Substitutions at the interface between a nanobody and a DUF1653 domain-containing protein

The target is a DUF1653 domain-containing protein from unclassified Acidobacteriota. Its sequence, which may represent one domain of the protein, is: MAVKKILLGQVWRKDNTNDTYLVTKVYNEVFSTFAMLRKTQGEEVLRVKVEKQGDLSFLRGFTYTQDEQQSF

The site spans strand residues G9, V11, T20, L22, T24, R38 and K39 of the target, together with its loop residues L7, L8, N18, D19, T40, Q41, E43, Q66, Q70, S71 and F72.

The binder is a 120-residue nanobody (VHH) with the starting sequence: QVQLVESGGGLVQAGGSLRLSCAASGFTGRIVIMGWYRQAPGKQRELVAAIFSNGVTYYADFVEGRFTISRGNAKNTVYLQMNSLSVEDTAVYYCATLARDRGGRTYSYWGQGTQVTVSS

Here is the predicted structure of the unmutated complex.
């Protein structure tokens, strides 16, 4: 699942799991952009490369959760 | 029904302080994160602070020690103590929660927002 931009505060689910991660930082290196992901339950922190798909961005192995139906 | 009710916003002079409160009710699942986001006119909504169910906190870089997120003893209450406020902090502040149901699905819930206005 791809979004227009990977942003601080987004929540992504690791594919084939119920584990969710909060984007806590997005930063550029010379040839790449990375997102730091903090597991919402537990202590795990991951550094994941931001991938491009046309004009959209995604985190390989993760699905963006905030386009899913939400209670409001 | 899930409800998030923010309070504590208002008008304050630069250098002043405000304490925001959020009371969450109606959840049938487990809350895993409570947090505050803000949105100023013409800008994208941005994370201010989050507190995880294990007590770990995260703050956006722009906070730089001025704000403190905390949980209250009352169930599903979160606070944001905002000190040393500046005009750039003017925004609508939203309480948000991330909750997991018994089936393991994750849902985000948002309050209606409370206005914070910092005058020079």
């Amino acid at each position: 699942m791809a979004v227009k931009k990977i942003l601080l505060g987004q929540v992504w689910r690791k594919d084939n799991t119920n584990d969710t991660y909060l984007v806590t930082k997005v930063y550029n290196e010379v040839f790449s952009t990375f997102a730091m992901l903090r597991k919402t339950q537990g202590e795990e922190v991951l550094r994941v490369k931001v991938e491009k798909q046309g004009d959209l961005s995604f985190l390989r192995g993760f699905t963006y959760t905030q386009d899913e139906q939400q209670s409001f | 029904q899930v409800q998030l009710v923010e309070s504590g916003g208002g008008l304050v002079q630069a250098g002043g302080s405000l304490r925001l409160s959020c009371a969450a009710s109606g959840f049938t699942g487990r809350i895993v994160i409570m947090g505050w986001y803000r949105q100023a006119p013409g800008k994208q909504r941005e994370l201010v602070a989050a507190i995880f169910s294990n007590g770990v906190t995260y703050y956006a870089d722009f906070v730089e020690g001025r704000f403190t997120i905390s949980r209250g003893n009352a169930k599903n209450t979160v606070y944001l103590q905002m000190n040393s406020l500046s005009v750039e902090d003017t925004a609508v502040y939203y309480c948000a929660t991330l909750a997991r149901d018994r089936g393991g699905r994750t849902y985000s819930y948002w309050g209606q927002g409370t206005q914070v206005t910092v005058s020079s």

Numbering is sequential along each chain and follows no antibody scheme. All structures and changes in binding are computed predictions, not measurements. Each design is compared with the reference, the best design up to that point, and its substitutions are carried forward only if it improves on it. Residues belong to the binder unless marked as the target's.

In the starting model, I33 of CDR1 and F52 of CDR2 lie against target L22 and T40, while L98 of CDR3 meets target V11 and T40. The framework also takes part, with Y37 and L47 around target G9 and W110 against target F72.

Once I33S+N54Q+R100E is introduced, the nanobody becomes a weaker predicted binder. In the reference, I33 covers target L22 and T40, N54 is peripheral, and R100 hydrogen-bonds to target Q41 and the backbone of target N18. The variant cannot be placed reliably, so its contacts are unknown. Losing nonpolar surface at position 33 or a hydrogen-bond donor at position 100 could each contribute.

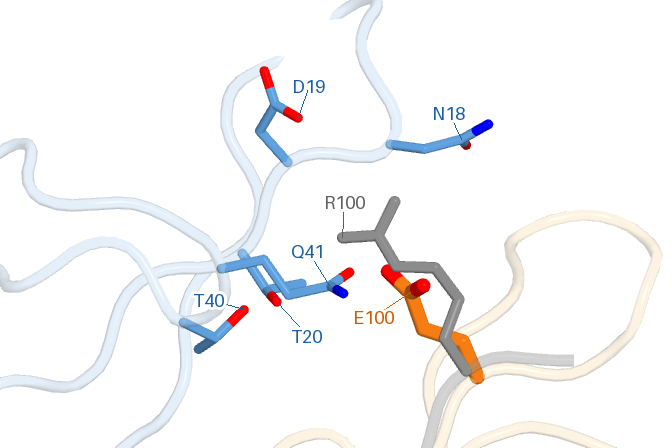
R100E is shown near target N18, D19, T20, T40 and Q41, with the variant laid onto the reference pose, the old side chain gray, the new one orange and target residues blue. Dashes in these pictures mark polar contacts in a single prediction; some don't hold up in repeat predictions, and the text doesn't count them.

The Y107A variant, built from the reference, is predicted to be neither stronger nor weaker. Y107 in CDR3 only grazes target Q69 and Q70, and alanine makes no lasting contact. The aromatic ring therefore appears to contribute little in this pose.

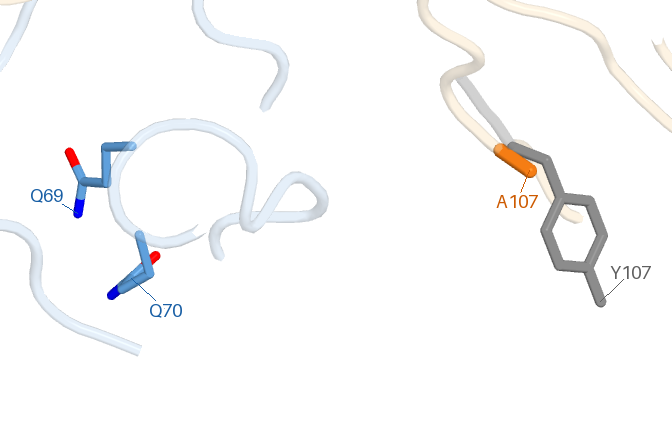
Y107A is shown with target Q69 and Q70.

For predicted binding, I33V+L98A+G104N is harmful. In the reference, I33 and L98 together cover target V11, L22 and T40, while G104 lies at the edge of target N18. The variant has no dependable modelled position. Shortening both aliphatic side chains plausibly leaves the target's strands poorly covered, although an effect of G104N cannot be excluded.

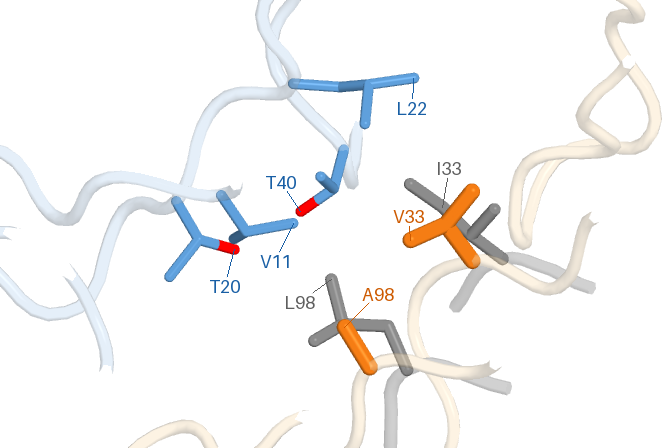
L98A and I33V are shown with target V11, T20, L22 and T40.

With T106S, the nanobody is expected to bind much as before. T106 in CDR3 rests on target T20, whereas serine, which keeps the hydroxyl but lacks the methyl group, scarcely reaches it. New contacts of V32 with target T40 and of W110 with target Q69 may offset this small loss.

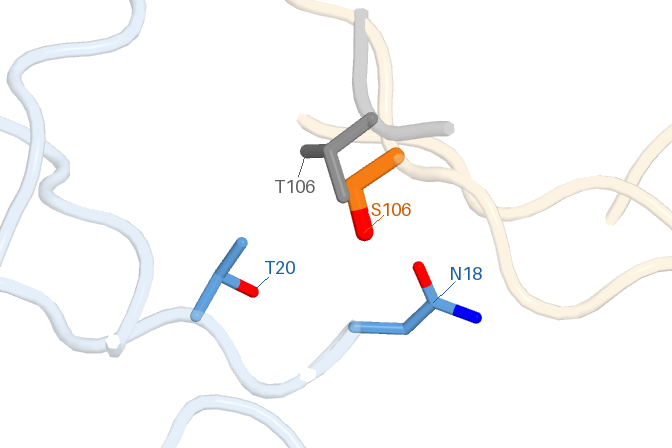
T106S is shown with target N18 and T20.

In models of the complex, F52D+S108Q binds less favorably than the reference. The F52 ring lies across target L22, R38 and T40, while S108 in CDR3 only brushes target Q66. The variant's placement is too uncertain to assign contacts. Aspartate could in principle pair with target R38, but it cannot replace a broad nonpolar surface, which makes F52D the likelier cause.

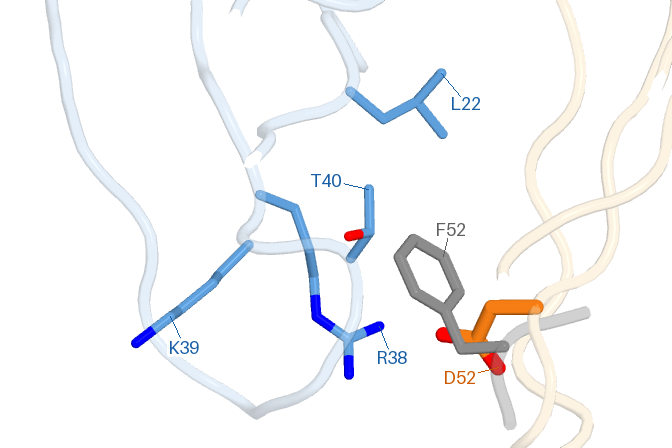
F52D is shown with target L22, R38, K39 and T40.

Once G103L+S108A is introduced, predicted binding is neither tighter nor weaker. Both CDR3 positions have only marginal contacts in the reference. L103 now hydrogen-bonds through its backbone to target N18, and A108 sits against target S71 instead of near target Q66. These added contacts bring no evident advantage.

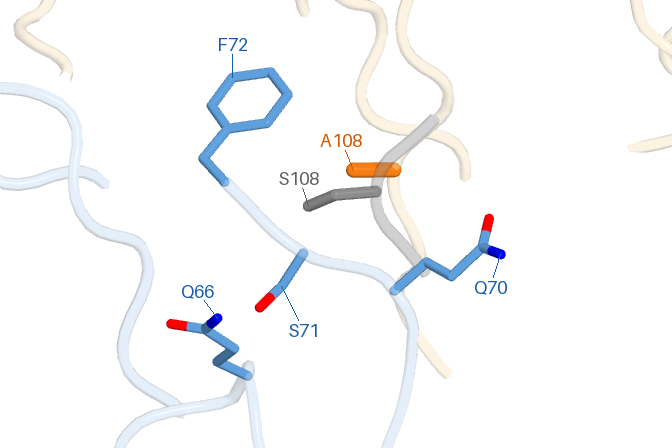
S108A is shown with target Q66, Q70, S71 and F72.

Built from the reference, the V32N+N54D variant is the stronger predicted binder. N32 in CDR1 stays against target Q41, as valine does. D54 in CDR2 turns a glancing contact into a salt bridge with target R38, despite the like charge of nearby target E43. R100 also gains a salt bridge with target D19, while I33 leaves target T40 and V56 leaves target R38. The new charge pairing is a plausible explanation, but neither substitution is tested alone. This design becomes the reference.

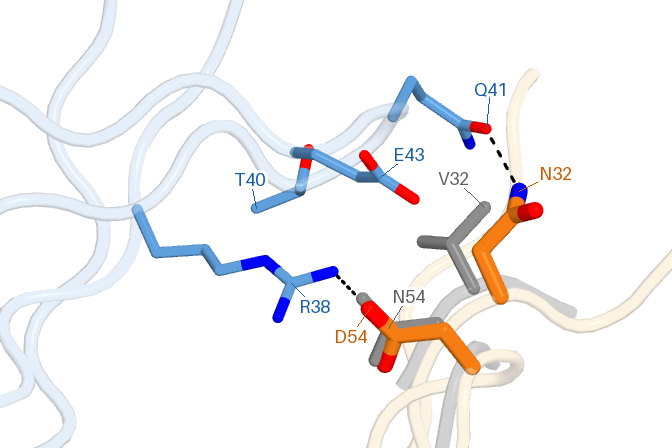
V32N and N54D are shown with target R38, T40, Q41 and E43, with the earlier binder laid onto the new pose.

For binding to the target, D54E+Y58L+S108R is predicted to be detrimental. E54 keeps the salt bridge with target R38. In CDR2, L58 retains the tyrosine's contact with target T24 but not with target R38. R108 leaves target Q69 to lie on target V11, hydrogen-bond to the backbone of target G9 and pair with target D67. These gains may be outweighed by losses elsewhere, as F52 parts from target L22 and R100 from target D19.

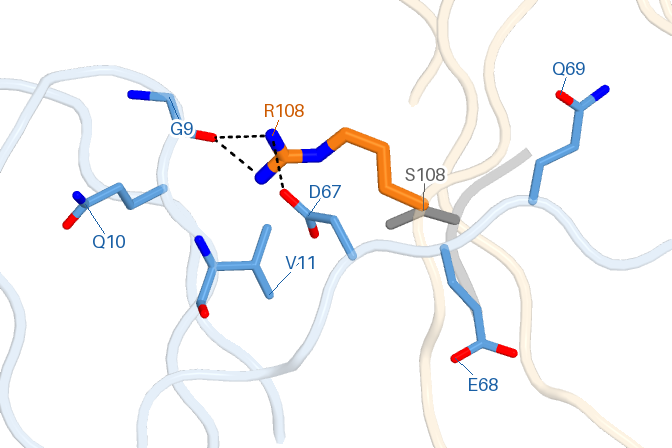
S108R is shown with target G9, Q10, V11, D67, E68 and Q69.

With Y58W+L98V, the nanobody is expected to bind less avidly. Position 58 keeps target T24 and exchanges target R38 for L8, while position 98 keeps target V11 and exchanges target T40 for T20. R100 loses its salt bridge with target D19, although I33, L47 and V56 gain contacts. The larger ring or the shorter aliphatic chain may fit less well, but the contacts do not settle which.

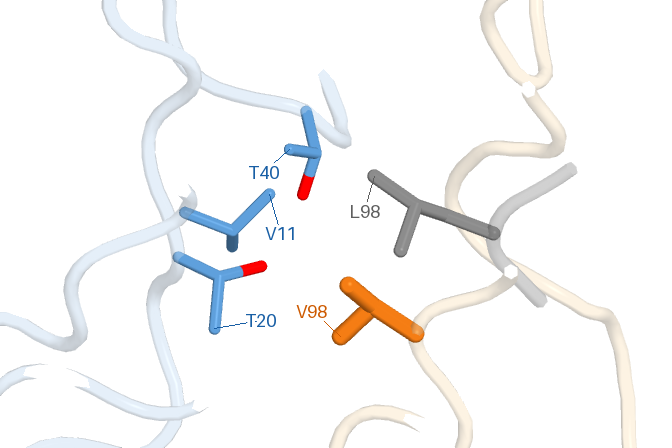
L98V is shown with target V11, T20 and T40.

In the modelled complex, G104S binds more favorably than the reference. G104 in CDR3 skims target N18, and serine has no persistent contact, so direct interaction does not explain the gain. Elsewhere, I33, A99 and Y107 gain contacts with target T40, Q41 and R13, respectively, and R105 moves away from the like charge of target R13. L98 loses target T40, and R100 its pairing with target D19. Replacing a flexible glycine may favor a more suitable loop conformation. G104S is carried forward.

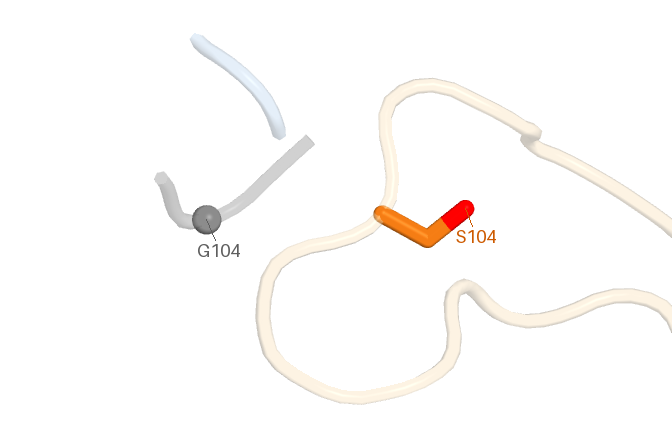
G104S is shown with the earlier binder laid onto the new pose and no target residue close enough to draw.

Once A50L+A99V is introduced, the nanobody becomes a far weaker predicted binder. L50 in CDR2 presses against target L22, which alanine hardly reaches, while V99 in CDR3 loses the alanine's contact with target Q41. The binder shifts, separating framework Y37 from its packing against target G9, and R45 and Y94 from target F72. Although other contacts form, the added bulk may prevent the nanobody from seating closely.

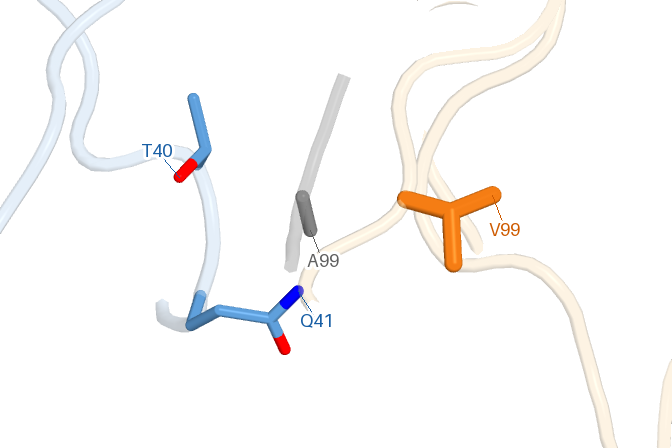
A99V is shown with target T40 and Q41.

The N32V+Y58V+T97V variant is predicted to be a stronger binder than the reference from which it is built. Position 32 returns to valine, trading a hydrogen bond to the backbone of target T40 for packing against target T40 and Q41. V58 meets target L8 and T24, where tyrosine meets target T24 and R38. In CDR3, V97 just reaches target F72, whereas threonine has no stable contact. The pose adjusts, bringing I33 to target L22, V56 to target R38 and R100 to the backbone of target N18, while Y94, A99 and Y107 lose contacts. A better nonpolar fit may underlie the gain, which cannot be assigned to one substitution. All three enter the reference.

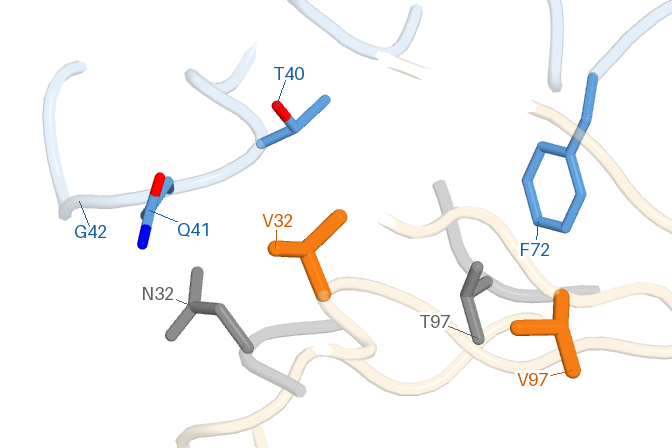
N32V and T97V are shown with target T40, Q41, G42 and F72.

For predicted binding, S104G+T106A is very harmful. In the current reference, S104 rests on target N18, and T106 both contacts and hydrogen-bonds to target T20. Glycine and alanine keep only faint contact, and S108 loses its hydrogen bond to target Q66. The outcome agrees with the earlier benefit of G104S. The tolerance of T106S suggests that the hydroxyl at position 106 may also matter.

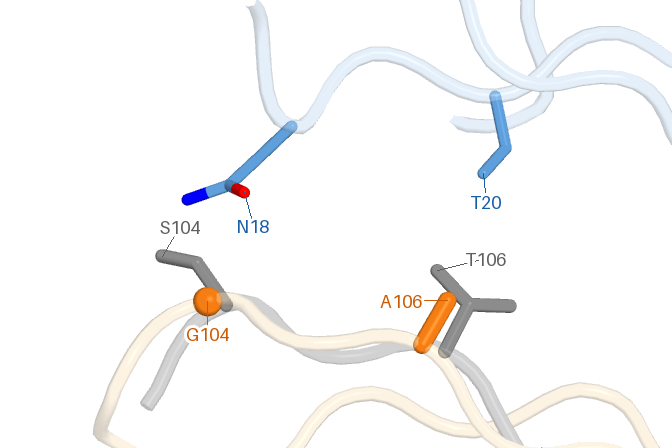
T106A and S104G are shown with target N18 and T20.

With V32Q+R100N+S104L, the nanobody is expected to bind about as before. In a shifted pose, Q32 adds hydrogen bonds to its contacts with target T40 and Q41, while N100 loses the arginine's bonds to target N18 and Q41. L104 lies against target N18, as serine does. Gains in CDR1 may balance losses in CDR3.

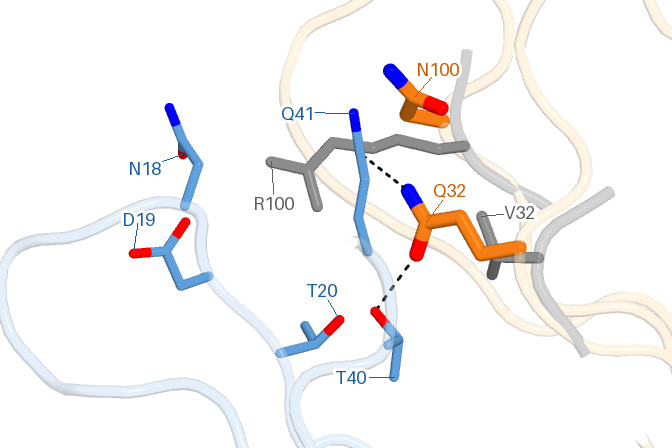
V32Q and R100N are shown with target N18, D19, T20, T40 and Q41.

In models of the complex, V32L+D54Y binds about as favorably as the reference. L32 preserves the contacts with target T40 and Q41. Y54 gives up the salt bridge but spreads over target R38, G42 and E43 and hydrogen-bonds to the backbone of target K39 and G42. These contacts, with relief of the repulsion from target E43, may compensate for the lost charge pair. V58 loses target L8 without evident cost.

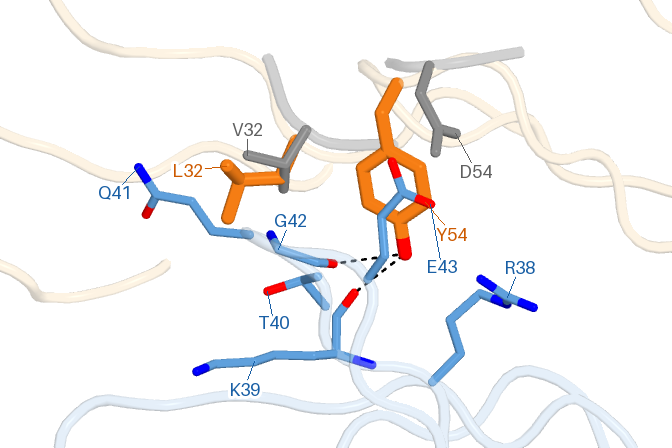
D54Y and V32L are shown with target R38, K39, T40, Q41, G42 and E43.

Once D54E+L98T+S104E is introduced, predicted binding becomes much weaker. E54 still pairs with target R38 and E104 still meets target N18. T98, however, only brushes target V11 and Q66, where leucine fits against target V11 and T40, and the pose moves. Loss of the leucine is a plausible cause, since the designs with alanine or valine here also fare worse, though each carries other substitutions.

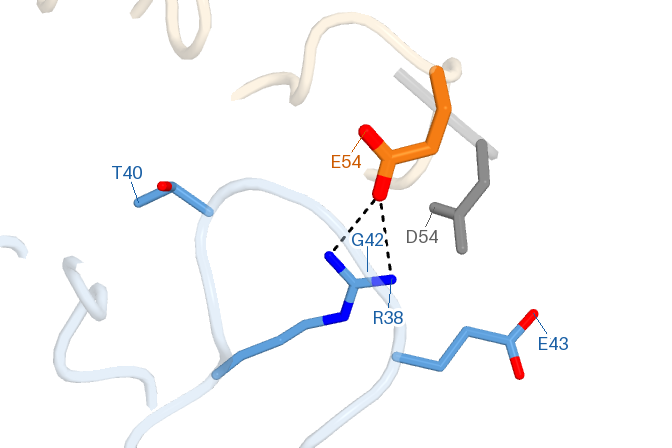
D54E is shown with target R38, T40, G42 and E43.

The S108Y variant, built from the reference, is the weaker predicted binder. Tyrosine replaces the serine's hydrogen bond to target Q66 with packing against target V11 and Q66, and V58 loses target L8. Together with the designs carrying alanine, glutamine or arginine here, this suggests that position 108 suits a small side chain.

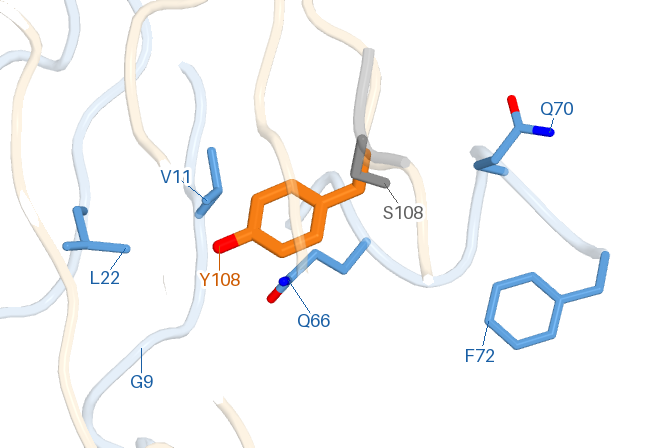
S108Y is shown with target G9, V11, L22, Q66, Q70 and F72.

For binding to the target, V58T is predicted to be highly damaging. Valine sits against target L8 and T24, whereas threonine only skirts target L22 and T24. The binder shifts, bringing framework Q44 onto target L7. Because the two side chains are similar in shape, the loss probably reflects the cost of placing a hydroxyl where a methyl group meets nonpolar surface.

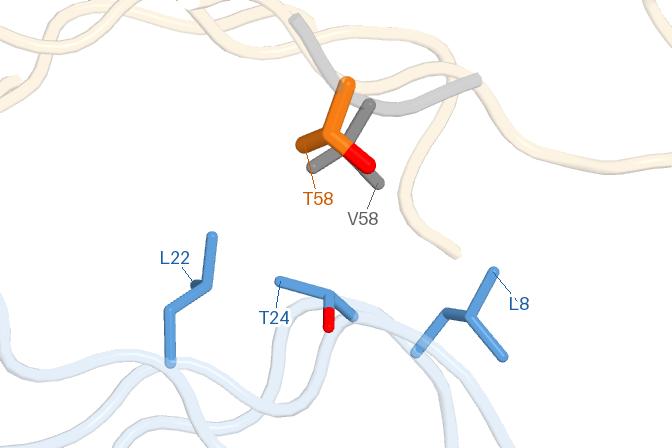
V58T is shown with target L8, L22 and T24.

With V97Q+R100Y, the nanobody is expected to bind far less avidly. Neither new side chain holds a contact, so the light touch on target F72 and the hydrogen bonds to target N18 and Q41 disappear. The pose changes and S104 leaves target N18. The design containing R100N tolerates losing the same bonds, so the cause may be the polar Q97, the bulky Y100 or the absence of compensation from Q32.

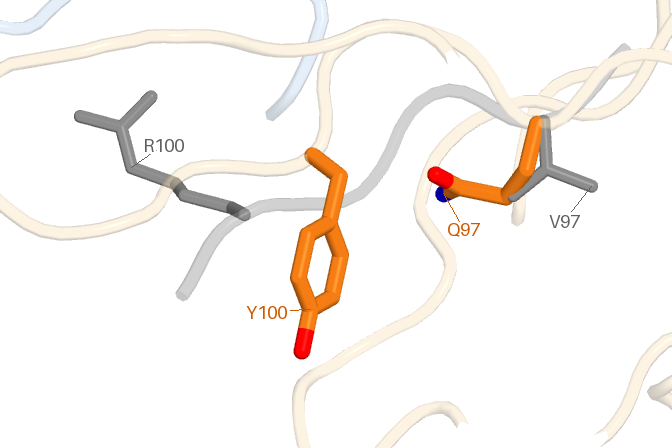
R100Y and V97Q are shown with the earlier binder laid onto the new pose.

The best design overall is the reference established by N32V+Y58V+T97V. It differs from the start by N54D+Y58V+T97V+G104S, is predicted to bind far better, and has a confidently modelled interface. Its sequence is: QVQLVESGGGLVQAGGSLRLSCAASGFTGRIVIMGWYRQAPGKQRELVAAIFSDGVTVYADFVEGRFTISRGNAKNTVYLQMNSLSVEDTAVYYCAVLARDRGSRTYSYWGQGTQVTVSS

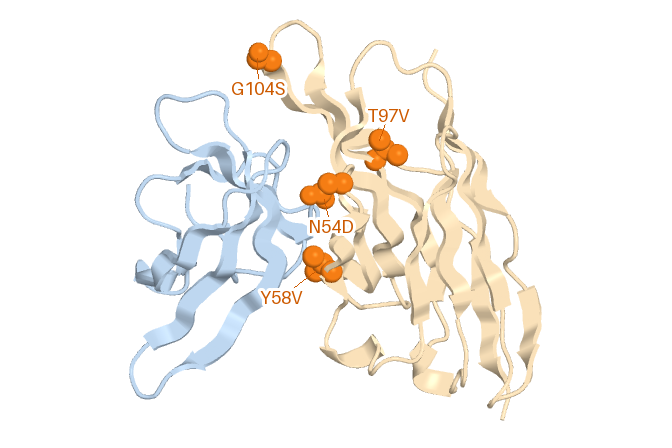
The whole final complex is shown with the target pale blue, the binder pale orange and the side chains that differ from the start as orange spheres.

The predictions favor a binder that covers the target's strands with well-fitted nonpolar side chains: I33 and F52 over target L22 and T40, L98 against target V11 and T40, and V58 against target L8 and T24. The evidence for nonpolar character is most direct at position 58, while that for the others comes from combined substitutions. Framework Y37, L47 and W110 extend the interface around target L8, G9, S71 and F72.

Around this core, the predictions favor aspartate at position 54 opposite target R38, or a tyrosine that contacts the adjoining loop. They also favor serine over glycine at 104, probably a hydroxyl at 106 facing target T20, and a small residue at 108. Position 32 accepts several side chains, and R100 supplies hydrogen bonds to target N18 and Q41 that appear replaceable. The changes to avoid are threonine at 58 and tyrosine at 108 and, less certainly, smaller or polar residues at 33, 52 and 98, added bulk at 50 and 99, and glutamine at 97 combined with tyrosine at 100.